# Side-chain replacements in a minibinder for an AsnC-family regulator

Our target was an AsnC-family transcriptional regulator from Cohaesibacter.

Target sequence, possibly one domain of the protein: MRRSLDDLDRKLIRLLQADARLSTSEIGRKLDVARSTVHERIERLKREGVIDGFTVLLNSDPMEALNRAIVFVEIDPKLQGPIVQKLEGYPEISSCFTVNGAFDLSLIVEMPQLEDLDVLLDEIGEIQGVVRTMTNIILAKKFDRRHTLINETAKKLFGSEPF

Starting minibinder: SRDPEDVVREIFEELQLDGLPEEDLRLLLEFARENRDQVSGFLNRPKAPASMKLFAFVVHIRRPAPGSAYKAAGLAAYEAVFGQ

Every structure and every conclusion about binding here came from computational prediction, not from measurement.

## 1. Phe55→Arg

We began in the binder's third helix with Phe55→Arg. The phenylalanine lay against the target's Leu66, Glu92, Glu110, Met111 and Pro112.

In this variant, the interaction with the target was predicted to weaken, and the complex could no longer be placed reliably. The glutamates might have seemed inviting to an arginine, but the site probably needed a broad, nonpolar ring. The starting design remained the parent, our best design so far.

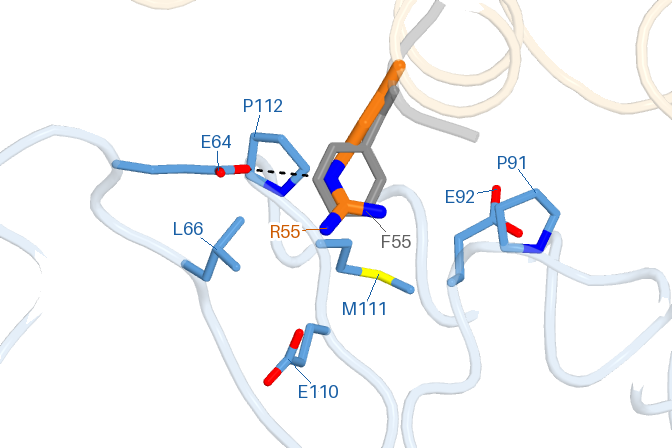
Binder Phe55→Arg, old side chain in gray and new in orange, with target residues including Leu66, Glu92, Glu110, Met111 and Pro112 in blue. In every panel, a dashed line is a polar contact in that particular model; the text counts only contacts that most of the models share.

## 2. Arg45→Gly

Next came Arg45→Gly, in a binder loop. This arginine rested against the target's Tyr90 and formed salt bridges with Glu92 and Glu123.

The predicted verdict was that binding worsened sharply, and no dependable pose emerged. Glycine offered neither charge nor a side chain, and it may also have loosened the loop. This step alone could not separate those effects. We kept the parent.

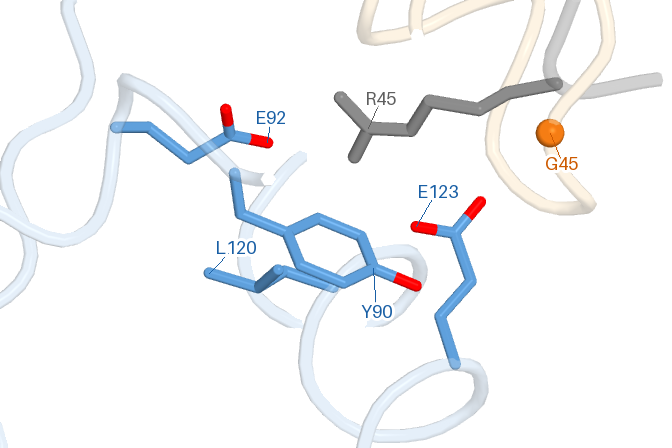
Binder Arg45→Gly, overlaid on the parent's pose, with target Tyr90, Glu92, Leu120 and Glu123.

## 3. Leu75→Val

Leu75→Val shortened a side chain in the binder's fourth helix that had no consistent contact with the target.

The computed call was no real difference. Valine made no lasting contact either, so the interface apparently depended little on this side chain's length. Leucine stayed.

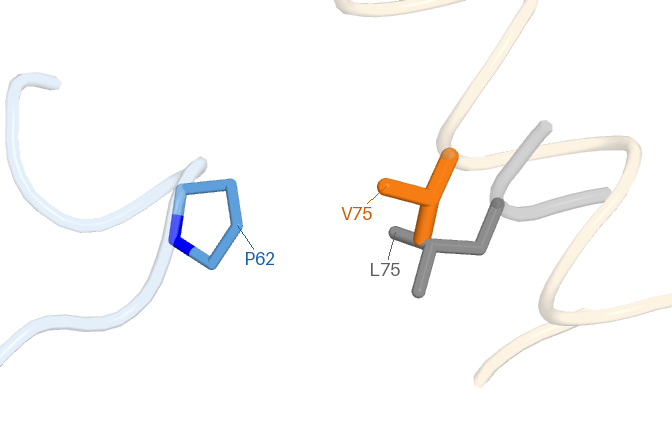
Binder Leu75→Val, with target Pro62.

## 4. Met52→Arg

Back in the third helix, we came to Met52→Arg. The binder's methionine nestled against Asp116, Val119 and Leu120 on a target helix.

With arginine there, the modelled interaction was weakened, and the binder's placement became uncertain. Even with an aspartate nearby, pressing a charged group against valine and leucine was probably costly, since it would have to shed water. The replacement was dropped.

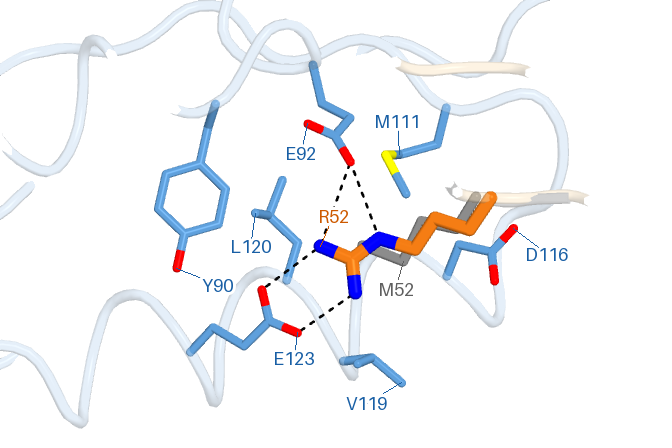
Binder Met52→Arg, with target residues including Asp116, Val119 and Leu120.

## 5. Ala56→Glu

One turn along the same helix, Ala56→Glu replaced a small binder side chain that touched the target's Pro91.

Our verdict from the prediction was that binding worsened, with no trustworthy arrangement of the complex. Glutamate may have been too large for a spot so close to the proline, and its charge may have been repelled by the target's neighboring Glu92. Alanine was retained.

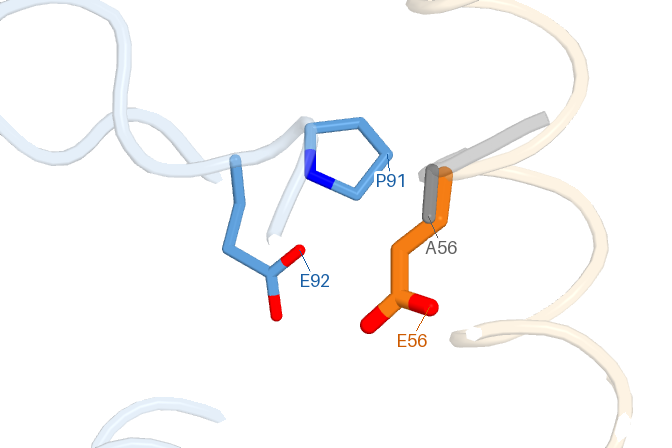
Binder Ala56→Glu, with target Pro91 and Glu92.

## 6. Arg45→Ala

Arg45→Ala returned us to the binder's loop arginine, which lay along target Tyr90 and paired with Glu92 and Glu123.

The predicted call was far worse, again without a reliable pose. Alanine lacks glycine's unusual backbone freedom, so a floppier loop was unlikely to be the whole story. Both replacements removed a long, positively charged side chain, and that shared loss was the likelier cause. The parent stood.

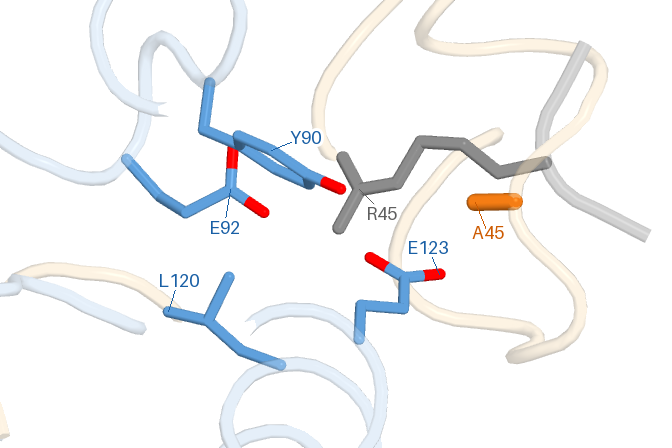
Binder Arg45→Ala, overlaid on the parent's pose, with target Tyr90, Glu92, Leu120 and Glu123.

## 7. Ala69→Pro

The next replacement was Ala69→Pro, early in the binder's fourth helix. The alanine had no regular partner on the target.

In this variant, the predicted interaction was strengthened. The proline also stayed clear of the target, but elsewhere binder Val58 came into contact with target Met63. Proline restricts the backbone and often suits the start of a helix, so it may have steadied the binder's shape. This variant became the parent.

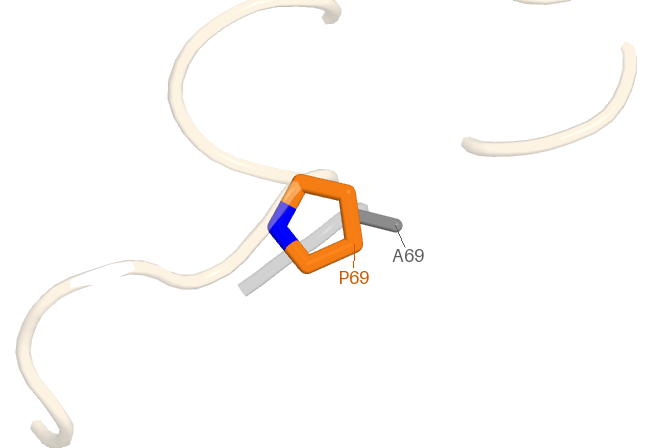
Binder Ala69→Pro, with no target residue near enough to draw.

## 8. Met52→Ile

With Met52→Ile, one nonpolar side chain replaced another in the binder's third helix. The methionine reached target Asp116, Val119 and Leu120.

The computed verdict was that binding worsened. Isoleucine kept Asp116 and Val119 but lost Leu120. New contacts, from binder Pro49 to target Val119 and from binder Phe55 to target Met63, did not compensate. Taken with the arginine result, this suggested that the site wanted both nonpolar character and methionine's flexible reach. We kept methionine.

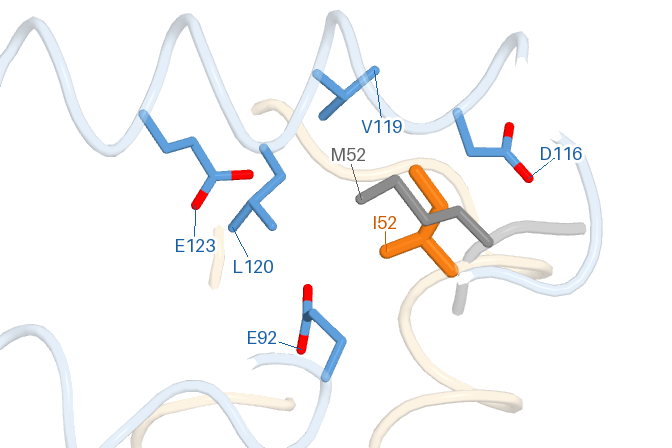
Binder Met52→Ile, with target residues including Asp116, Val119 and Leu120.

## 9. Val59→Ala

Val59→Ala trimmed a side chain in the binder's third helix that leaned on the target's Pro91.

Here the modelled call was better. Alanine still touched Pro91, and binder Pro66 picked up contacts with target Asp52 and Gly53. Alanine favors a helix more than valine does, and its smaller size may have let the surfaces settle together more comfortably. It was carried forward alongside Pro69.

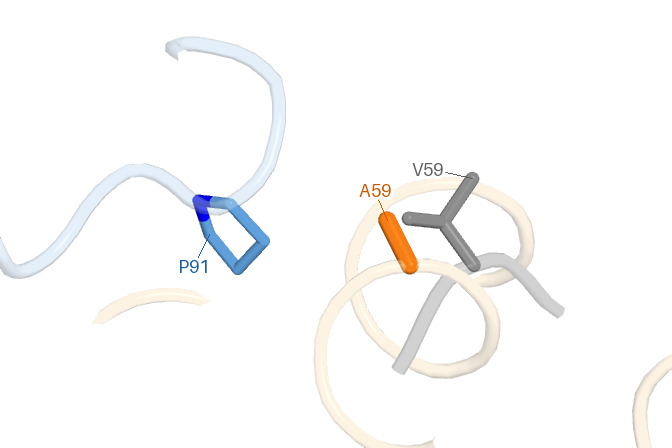
Binder Val59→Ala, with target Pro91.

## 10. Leu25→Lys

We then moved to the binder's second helix for Leu25→Lys. The leucine made no sustained contact with the target.

In the lysine variant, the predicted interaction was essentially preserved. Lysine did not engage the target either, and the added charge was presumably tolerated because it lay outside the interface. The parent was unchanged.

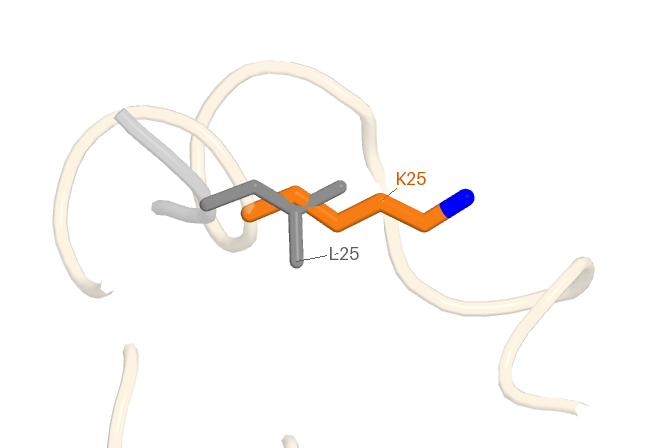
Binder Leu25→Lys, with no target residue within drawing range.

## 11. Lys71→Glu

Lys71→Glu reversed a charge in the binder's fourth helix, at a position without any persistent target contact.

The predicted verdict was that binding improved. The glutamate made no lasting contact itself, but the interface shifted. Binder Phe55 reached target Met63, while binder Arg63 settled against target Pro91 and hydrogen-bonded to its backbone. Meanwhile, binder Ala59 left Pro91, and binder Pro66 left target Asp52 and Gly53.

A negative charge near the start of a helix can stabilize it, which may have helped indirectly, although the contacts did not establish a cause. Glu71 joined the parent.

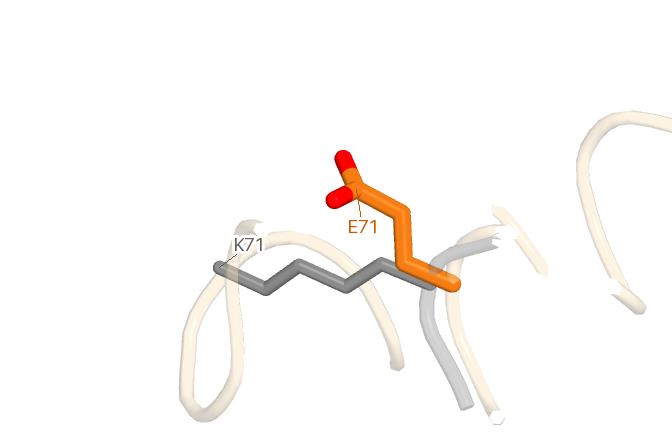
Binder Lys71→Glu, with no target residue close enough to show.

## 12. Arg63→Leu

Arg63→Leu, late in the binder's third helix, replaced the arginine that now touched target Pro91 and hydrogen-bonded to its backbone.

The computed call was worse. Leucine held no consistent contact with the target, and a new one between binder Tyr78 and target Pro62 did not make up the difference. A leucine side chain is shorter and cannot donate a hydrogen bond, which probably explained the loss. Arginine stayed.

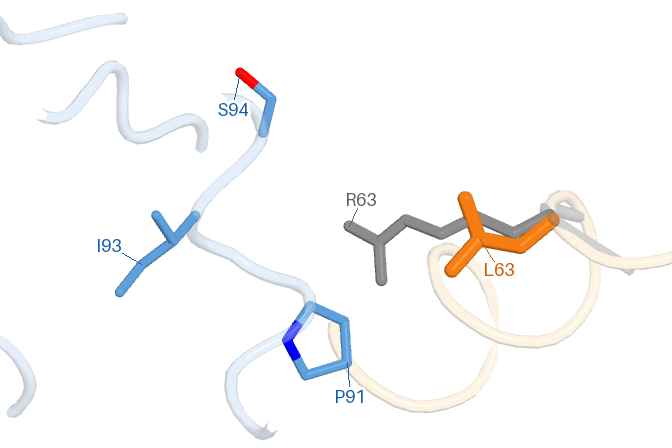
Binder Arg63→Leu, with target Pro91, Ile93 and Ser94.

## 13. Phe55→Leu

Phe55→Leu revisited the ring in the binder's third helix, by then surrounded by target Met63, Leu66, Glu92, Glu110, Met111 and Pro112.

In this variant, the predicted interaction was greatly weakened, and the model found no convincing pose. So being nonpolar was evidently not enough. Since neither arginine nor leucine could stand in, the site probably depended on the size and flat shape of the aromatic ring. We kept phenylalanine.

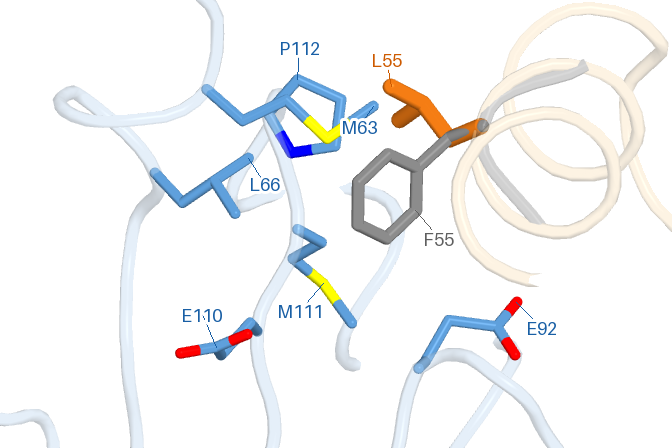
Binder Phe55→Leu, overlaid on the parent's pose, with target Met63, Leu66, Glu92, Glu110, Met111 and Pro112.

## 14. Pro64→Lys

At the end of the binder's third helix came Pro64→Lys. The proline had no stable contact with the target.

The modelled verdict was that binding improved. Lysine found no steady partner, and binder Arg63 stopped packing against target Pro91 while keeping its hydrogen bond. The contacts therefore did not explain the gain. One possibility was that removing proline let the helix finish more regularly. This variant became the parent.

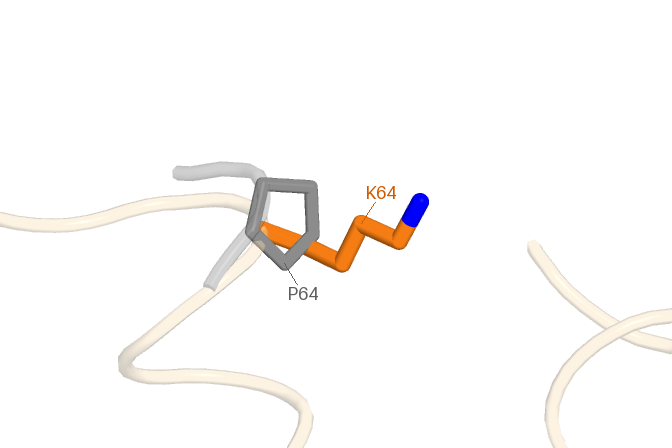
Binder Pro64→Lys, with no target residue near enough to appear.

## 15. Arg62→Tyr

Arg62→Tyr was also in the binder's third helix. The arginine formed a salt bridge with target Asp61 and lay against Met63.

The predicted call was worse. Tyrosine kept the Met63 contact but could not form the salt bridge, and binder Val58 lost touch with Met63. The likely lesson was that this position benefited from a positive charge as well as from packing. We retained arginine.

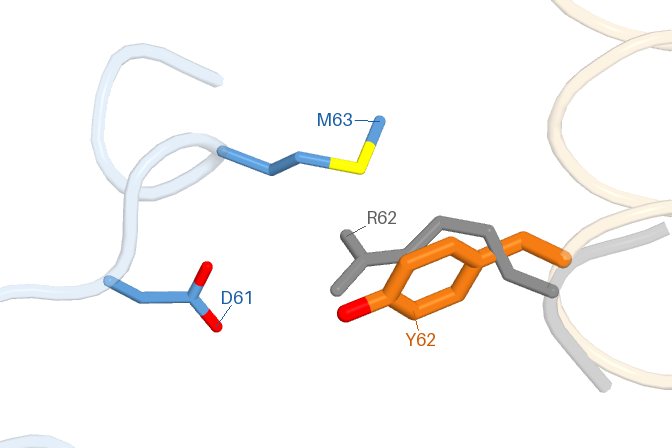
Binder Arg62→Tyr, with target Asp61 and Met63.

## 16. Phe42→Tyr

Phe42→Tyr added a hydroxyl to a ring in the binder's second helix that rested on the target's Pro91.

In the tyrosine variant, the computed interaction was about the same. The ring still met Pro91, and the hydroxyl gained no partner on the target. Either aromatic side chain seemed to serve, and the parent kept phenylalanine.

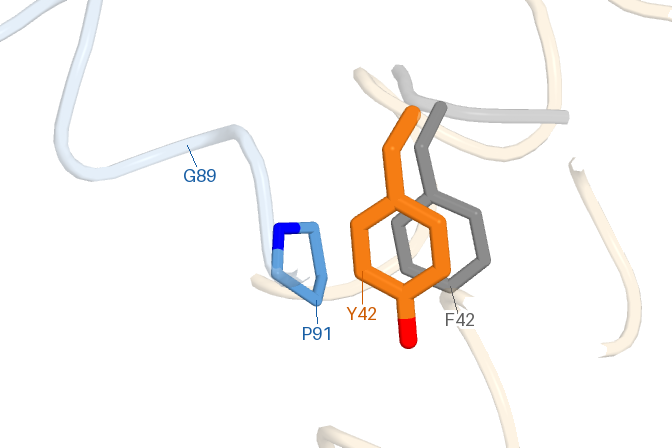
Binder Phe42→Tyr, with target Gly89 and Pro91.

## What this target wants from a binder

The best design came from step 14 and carried Val59→Ala, Pro64→Lys, Ala69→Pro and Lys71→Glu. It was predicted to bind far better than the starting design, with a confidently modelled interface.

Final sequence: SRDPEDVVREIFEELQLDGLPEEDLRLLLEFARENRDQVSGFLNRPKAPASMKLFAFVAHIRRKAPGSPYEAAGLAAYEAVFGQ

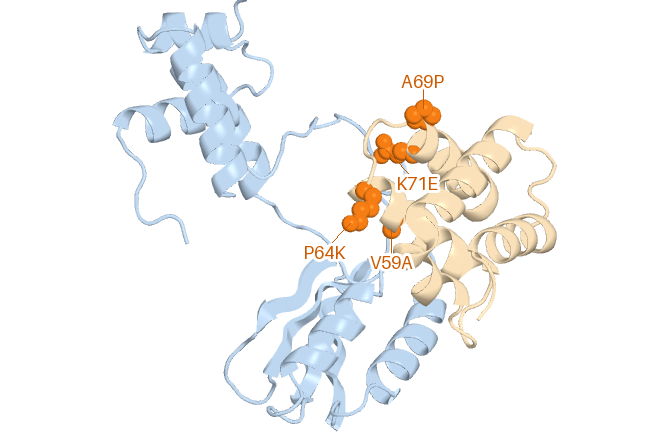
The final complex, with the target in pale blue, the binder in pale orange and the side chains that differ from the start as orange spheres.

The predictions favored, above all, two binder anchors: Arg45, bridging the target's Glu92 and Glu123 beside Tyr90, and Phe55, filling the site around target Met63, Leu66, Met111 and Pro112. They also favored a long, flexible, nonpolar side chain at binder position 52, where methionine reached target Val119 and Leu120.

Positive charge suited the acidic residues around those anchors. Binder Arg62 paired with target Asp61, and binder Arg63 hydrogen-bonded to the Pro91 backbone and, in the final model, paired with Glu110. Binder Lys47 met target Glu126, and binder Tyr78 and Phe82 covered target Pro112, though these were never varied.

Near target Pro91, the predictions favored alanine at binder positions 56 and 59 and accepted either phenylalanine or tyrosine at 42. They argued against removing the arginines at 45, 62 or 63, shrinking the ring at 55, putting isoleucine at 52, or introducing arginine at 52 or 55 or glutamate at 56. With those positions intact, the predicted gains came from replacements with little or no direct target contact, which may have helped the binder present the side chains it already had.